User: The target is a DUF2007 domain-containing protein from Methanomicrobiaceae.

Target sequence: MVIRVHEQKDLIEKVKLVFSNYTDLDIVMGELASLGFLRTGGNPDILALENTELELYIHINIDNNEKILNYEVLTFDDIKKSLE

Starting minibinder: SRLREILEALYRAKLRAAELIEALAAINADFARTFHQLKIVYRMFRKEVERIEKEGLEDDEEEVEKLEKLGDRLYEKFEELIEELEEALAEEQ

Co-folded model of the target and the binder:
């Protein structure tokens, strides 16, 4: 638990840096893939990704020109607790 | 066991939600976001049920009851999503 929490926090910070350093959606998606995130679901209009090993979920909101508006990063535990 | 009954109900609800999403011509991003998040919690719930069975913890009433509450709540959220999806599909008709 302790070591996994540290690894998870480190990855969240790397994700924040990706969105801080890059604005191009294709570049951001490539950087997230290099961090172990895989796009979820089969629907082509949904920009949600998971890193299952470190239990992180990302959702990216874009406009009609594929410009990034904002993003969210949640742990799986955050999502579970939101249902409780 | 009740945990297994909940797990089976959740699996059927997940399949039903997936079926409805596939049938929609236009899916709203909120439906997809909710479905993906509910699937994450479903996998966590399934792993916990399997752990309880593997470790023989079925008589640990506190842990079982906590997990049953999570499963019941998750089922409610799947049913809410299914209702919204069914309404959206009807509106496309």
């Amino acid at each position: 638990m302790v070591i996994r929490v540290h690894e998870q926090k480190d990855l969240i910070e790397k994700v924040k840096l990706v969105f801080s350093n890059y604005t191009d959606l294709d570049i951001v998606m490539g950087e997230l893939a290099s961090l172990g995130f895989l796009r979820t679901g089969g629907n082509p209009d949904i920009l949600a990704l998971e890193n299952t090993e470190l239990e992180l979920y990302i959702h990216i909101n874009i406009d009609n020109n594929e410009k990034i508006l904002n993003y969210e990063v949640l742990t799986f535990d955050d999502i579970k607790k939101s249902l409780e | 066991s009740r945990l297994r009954e909940i797990l089976e109900a959740l699996y059927r609800a997940k399949l039903r939600a997936a079926e409805l999403i596939e049938a929609l011509a236009a899916i709203n991003a909120d439906f997809a976001r909710t479905f993906h998040q509910l699937k994450i919690v479903y996998r966590m719930f399934r792993k916990e049920v399997e752990r309880i069975e593997k470790e023989g913890l079925e008589d640990d009433e506190e842990e079982v009851e906590k997990l049953e509450k999570l499963g019941d709540r998750l089922y409610e959220k799947f049913e809410e999503l299914i209702e919204e999806l069914e309404e959206a599909l009807a509106e496309e008709q």

Expert: All structures and outcomes here are model predictions, untested by experiment.

User: In the first trial, do the binder mutations Arg43 to Met, Leu70 to Val and Arg73 to Ala make it stickier?

Expert: No, it is predicted to be far less sticky, with no reliable pose. In the starting binder, Arg43 on helix 2 forms a salt bridge with target Glu50. On helix 3, Leu70 rests against target Lys80, while Arg73 packs against target Leu83 and hydrogen-bonds to its backbone. Neither Met nor Ala can supply those polar bonds.

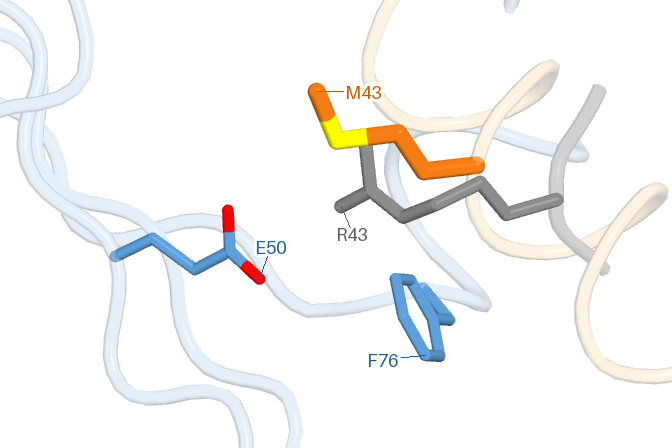
Arg43 to Met near target Glu50 and Phe76, with old side chains gray, new ones orange and target residues blue. These views use one predicted model apiece and draw its polar contacts as dashes; the text follows the consensus of the predictions, so the two can differ.

User: Do Lys39 to Asn, Met44 to Leu and Glu84 to Ala impair binding?

Expert: No, predicted binding is about the same, so the starting design remains the running best. Binder positions 39 and 84 make no lasting contact either way. Leu44 on helix 2 keeps methionine's hydrophobic contact with target Phe76 but loses target Lys80.

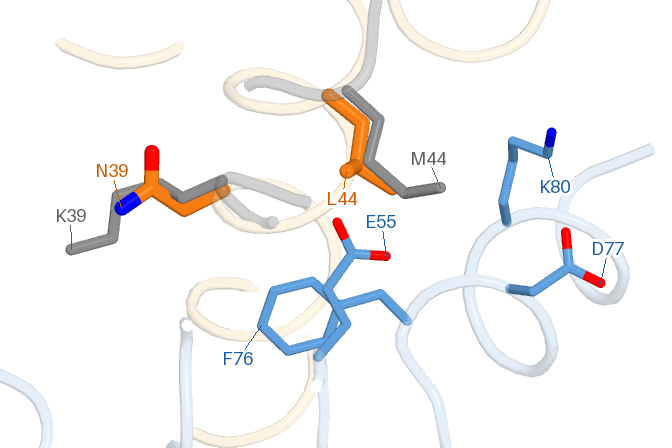
Met44 to Leu and Lys39 to Asn near target Glu55, Phe76 and Lys80.

User: How does the variant with Ile27 to Leu, Leu38 to Val and Arg73 to Glu compare with the running best?

Expert: It is predicted to bind far more weakly, and its placement is uncertain. The binder's loop residue Ile27 only grazes target Asn43, but Leu38 and Arg73 both hold target Leu83. Valine is shorter, and glutamate cannot donate arginine's hydrogen bond.

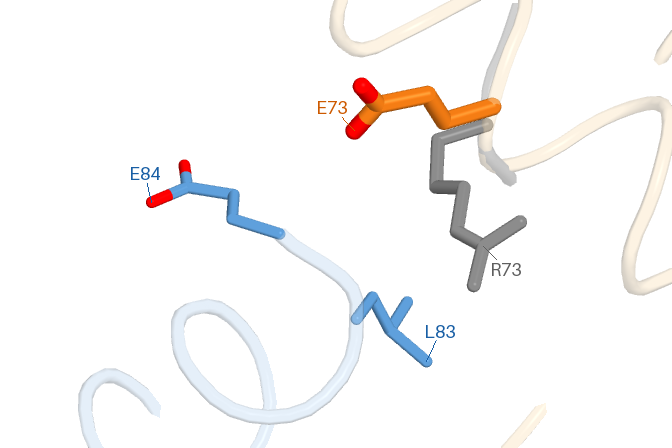
Arg73 to Glu, laid onto the earlier pose, near target Leu83 and Glu84.

User: Do His36 to Ile, Gln37 to Tyr, Arg73 to Trp and Lys77 to Ile count as a gain of binding?

Expert: No, the prediction is a large loss, without a trustworthy pose. Originally, His36 skims the target's strands, Gln37 packs against target Tyr57 and Ile79, and Arg73 and Lys77 meet target Leu83. The new rings may crowd these sites.

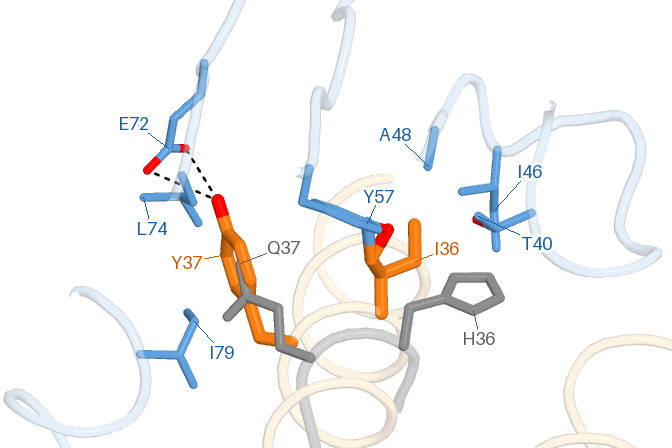
Gln37 to Tyr and His36 to Ile near target Ala48, Tyr57 and Ile79.

User: Do Leu74 to Ala and Lys77 to Ala make the binder stickier?

Expert: No, it is predicted to be less sticky. On helix 3, position 74 brushes target Leu83 either way, while Ala77 gives up most of lysine's packing there. Helix 2 gains a contact with target Ile79 but loses contacts with target Ile46, Tyr57 and His59, so trimming helix 3 may affect how its neighbor sits.

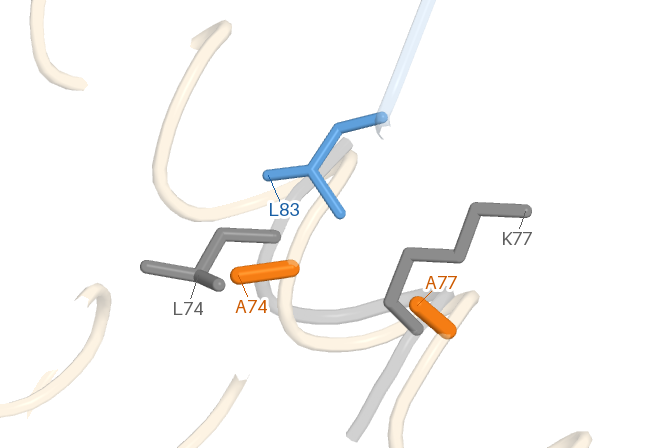
Lys77 to Ala and Leu74 to Ala near target Leu83.

User: Do Ile27 to His, Ile40 to His and Arg73 to Tyr impair binding?

Expert: Yes, severely in the prediction, and no dependable pose emerges. Binder Ile40 normally nestles among target Glu50, Tyr57 and Phe76, where a polar ring may fit poorly. Arg73 is also replaced again, which confounds that reading.

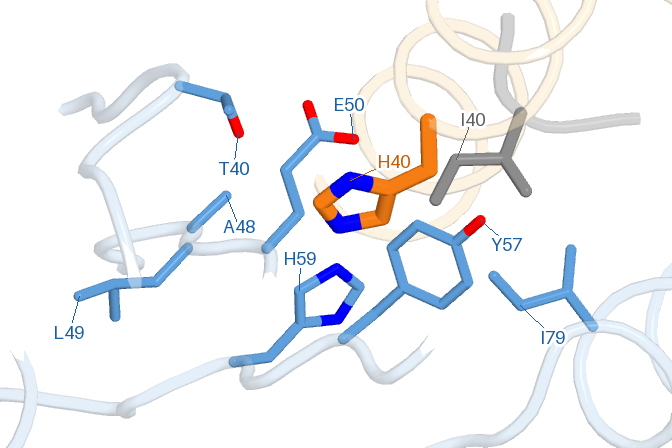
Ile40 to His near target Glu50, Tyr57 and Ile79.

User: How does the binder fare with Ala32 to Ile, Gln37 to Asn, Leu38 to Tyr and Arg43 to Gln?

Expert: It is predicted to bind far more weakly, in a shifted pose. Ile32 adds target Asn43 and Tyr38 still meets target Leu83. However, the shorter Asn37 loses target Tyr57, and neutral Gln43 forfeits the salt bridge to target Glu50.

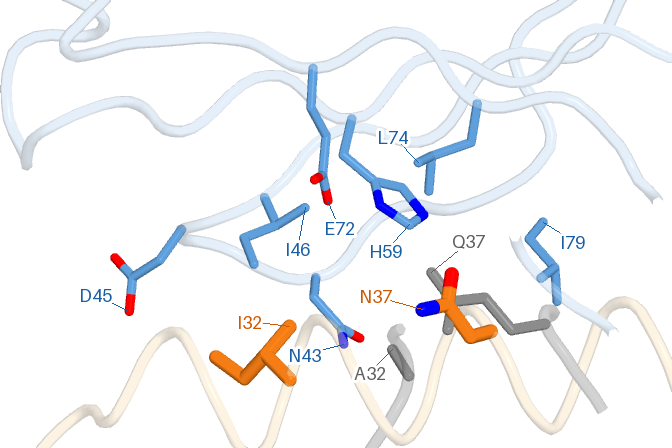
Gln37 to Asn and Ala32 to Ile near target Asn43, Ile46 and Ile79.

User: Is Gln37 to Tyr, Leu38 to Val, Val41 to Tyr and Lys47 to Tyr a gain-of-binding variant?

Expert: No, it loses heavily in the prediction and cannot be placed reliably. Binder Lys47 only brushes target Glu55, but Val41 lies against the target helix at Ile79, Lys80 and Leu83, where tyrosine may be too large.

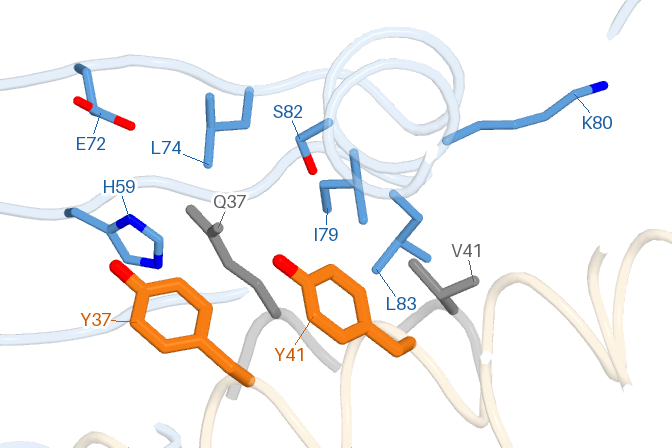
Val41 to Tyr and Gln37 to Tyr near target Ile79, Lys80 and Leu83.

User: Do Val41 to His and Met44 to Trp make it stickier?

Expert: No, it is expected to be far less sticky, with its pose unresolved. Both original residues press on the target helix, Met44 at Phe76 and Lys80. That surface may favor smaller aliphatic side chains over rigid rings.

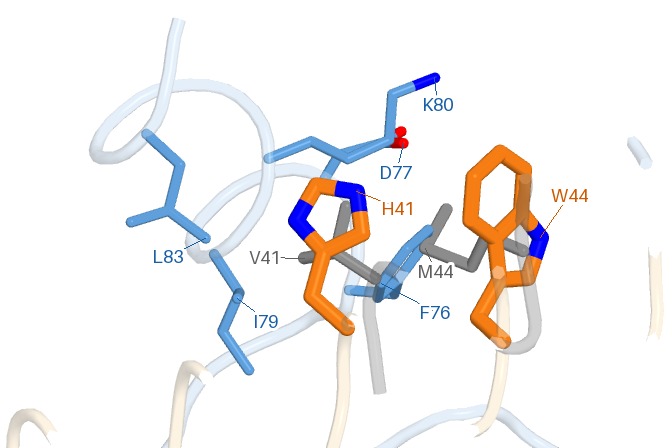
Val41 to His and Met44 to Trp near target Phe76, Lys80 and Leu83.

User: Do Arg33 to Ile, Met44 to Leu, Leu74 to Ala and Tyr75 to His impair binding?

Expert: No, predicted binding improves, making this the running best. Ile33 on helix 2 keeps arginine's contact with target His59 but drops its salt bridge to target Glu72. Leu44 holds target Phe76, positions 74 and 75 contribute little contact, and Val41 loses target Ile79 and Lys80. These contacts do not explain the gain.

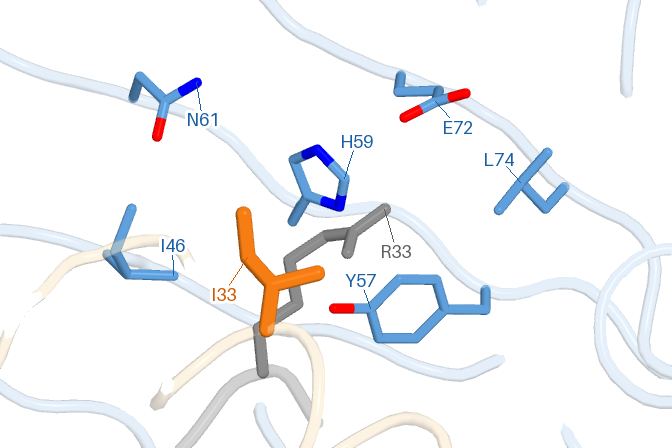
Arg33 to Ile near target Ile46, His59 and Glu72.

User: How does binding compare with Leu38 to Ile and Ile40 to Val?

Expert: It is predicted to be far weaker. Ile38 lets go of target Leu83, and the smaller Val40 trades target Glu50 and Tyr57 for Ile79. Despite new contacts elsewhere, including with target Asn43, side-chain shape appears to matter at one or both positions.

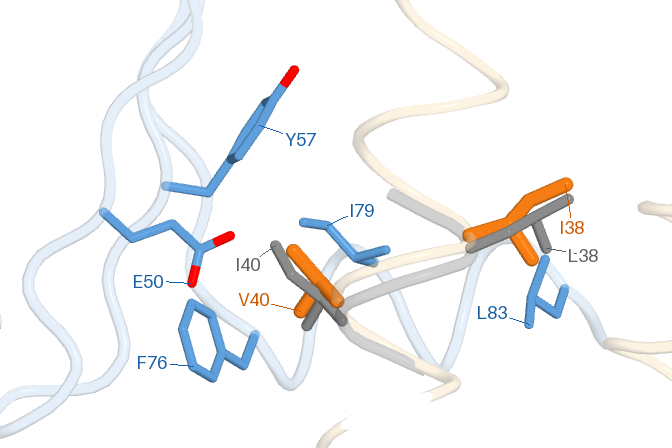
Ile40 to Val and Leu38 to Ile near target Glu50, Tyr57 and Leu83.

User: Do Ile33 to Asn, His36 to Phe and Ile40 to Phe give a gain of binding?

Expert: No, they give a large predicted loss. Asn33 hydrogen-bonds to target Tyr57 and both phenylalanines touch more of the target. Yet the pose shifts, separating binder Gln37 from target Ile79 and binder Leu38 from target Leu83. The rings may be pushing the binder out of position.

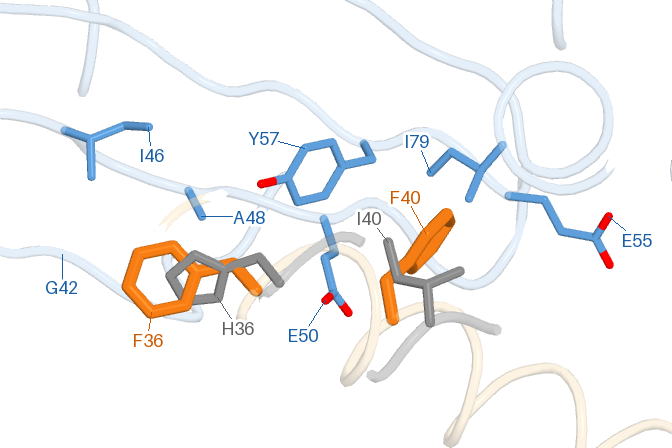
His36 to Phe and Ile40 to Phe near target Ile46, Glu55 and Tyr57.

User: Do Ala32 to Met, Ile33 to Arg, Lys77 to Gly and Glu84 to Ala make it stickier?

Expert: No, the model makes it less sticky. Met32 keeps target Ile46, Arg33 restores the bridge to target Glu72, and position 84 stays clear of the target. Gly77 loses a faint contact with target Leu83 and may destabilize helix 3.

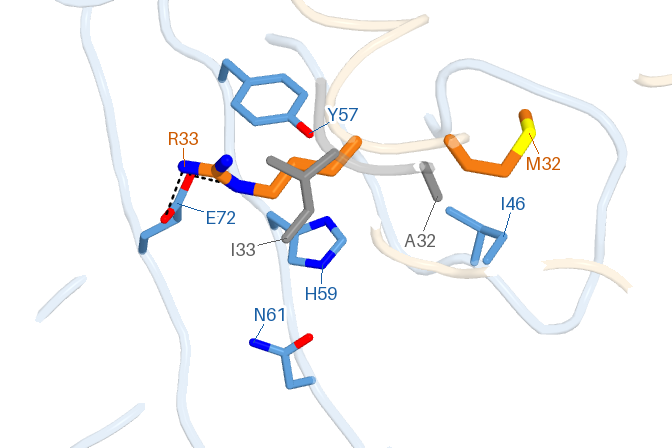
Ile33 to Arg and Ala32 to Met near target Ile46, His59 and Glu72.

User: Do Ile27 to Val and Ala32 to Met impair binding?

Expert: No, they improve predicted binding and join the running best. The loop backbone at Val27 gains a hydrogen bond to target Asn43, and Met32 offers target Ile46 a longer hydrophobic side chain. Either could help, although binder Leu38 slips off target Leu83.

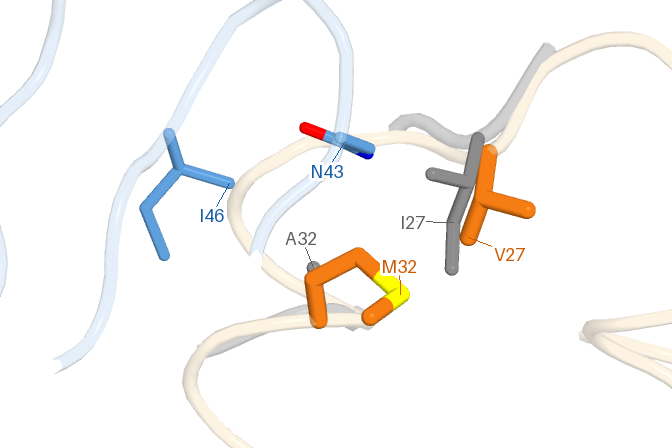
Ala32 to Met and Ile27 to Val near target Asn43 and Ile46.

User: How does the variant with Ile33 to Lys, Gln37 to Phe and Glu91 to Ala bind?

Expert: Far more weakly than the running best, by prediction. Lys33 pairs with target Glu72 but loses the contact Ile33 now makes with target Ile46. Phe37 adds target Leu74, and position 91 is away from the interface. The binder also loses its bond to target Asn43 and its contact with target Gly41.

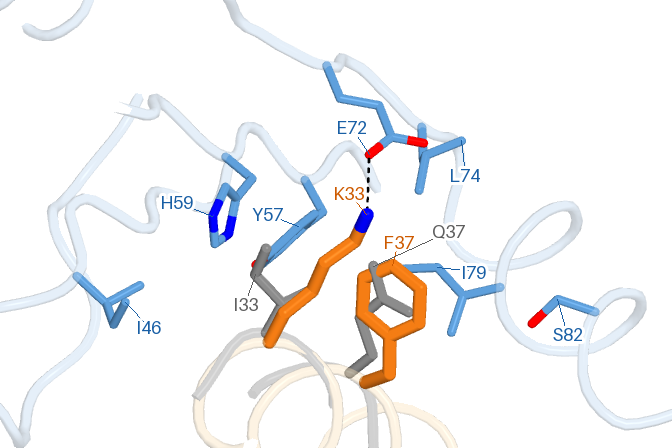
Gln37 to Phe and Ile33 to Lys near target Ile46, Glu72 and Leu74.

User: Are Ala26 to Tyr, Gln37 to Lys and Lys47 to Arg a gain of binding?

Expert: Yes, a predicted gain, and this becomes the running best. Tyr26 in the loop hydrogen-bonds to target Asp45, and Arg47 on helix 2 forms a salt bridge with target Glu55, where neither predecessor held a steady contact. Lys37 keeps target Tyr57 and Ile79. Reaching those two acidic residues plausibly helps, though no mutation is isolated.

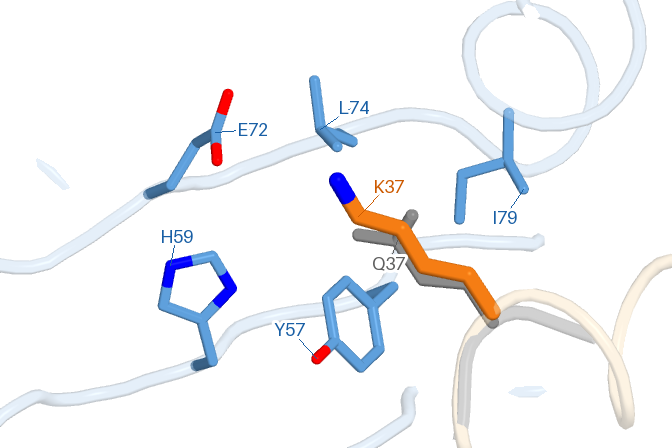
Gln37 to Lys near target Tyr57, Glu72 and Ile79.

User: Do Ile33 to Lys and Lys37 to Phe make it stickier?

Expert: No, it is predicted to be far less sticky. Again Lys33 swaps target Ile46 for Glu72, and Phe37 adds target Leu74. Lost hydrophobic packing or a poorly fitting ring could be responsible.

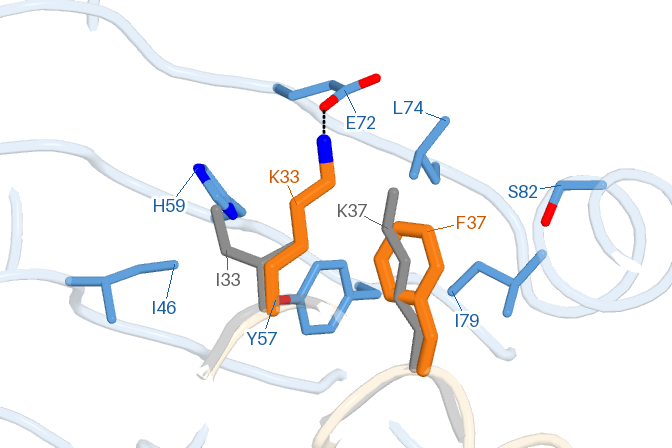
Lys37 to Phe and Ile33 to Lys near target Ile46, Tyr57 and Glu72.

User: Do Tyr26 to Arg, His36 to Asn, Ile40 to Val and Leu70 to Arg impair binding?

Expert: Yes, predicted binding is greatly impaired. Arg26 loses target Asp45, Asn36 loses target Gly41, and Val40 again loses target Glu50 and Tyr57. Arg70 also brings positive charge beside target Lys80, which is likely repulsive.

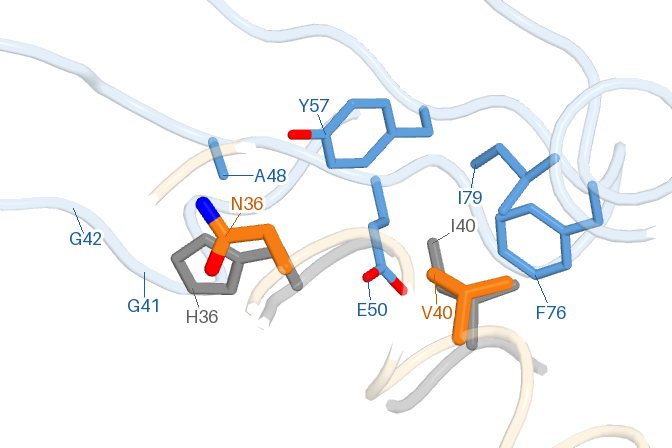
His36 to Asn and Ile40 to Val near target Gly41, Glu50 and Tyr57.

User: Which design is best overall, and what does this target want?

Expert: The best comes from the trial introducing Tyr26, Lys37 and Arg47. It has a confidently modelled interface and far better predicted binding than the start.

Final sequence: SRLREILEALYRAKLRAAELIEALAYVNADFMITFHKLKIVYRLFRREVERIEKEGLEDDEEEVEKLEKLGDRAHEKFEELIEELEEALAEEQ

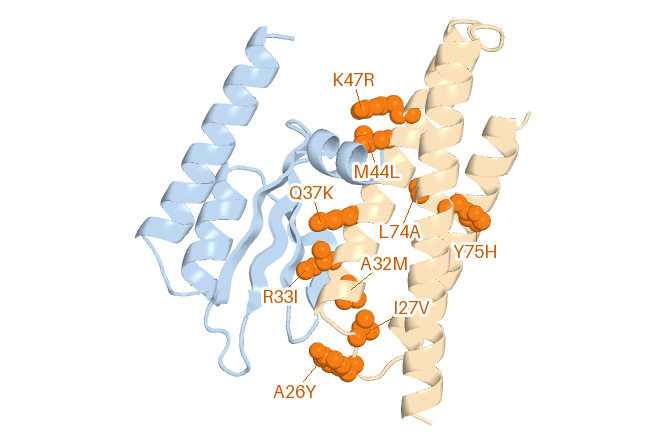
The final complex, with the target pale blue, the binder pale orange and side chains that differ from the start as orange spheres.

The predictions favor aliphatic side chains along binder helix 2: Met32 and Ile33 on target Ile46, Ile40 between target Tyr57 and Phe76, Leu44 on target Phe76, and Leu38 and Val41 on target Leu83. His36 and the flexible Lys37 also cover target Tyr57.

Around this core, they favor binder Tyr26 bonding to target Asp45, the Val27 backbone to target Asn43, and Arg43 and Arg47 pairing with target Glu50 and Glu55. On helix 3, they favor uncharged Leu70 beside target Lys80 and Arg73 at the backbone of target Leu83.

Although the mutations come in groups, the predictions argue against replacing binder Arg73, shrinking or enlarging Ile40, putting rings at 37 or 41, and giving up Ile33 for a salt bridge to target Glu72.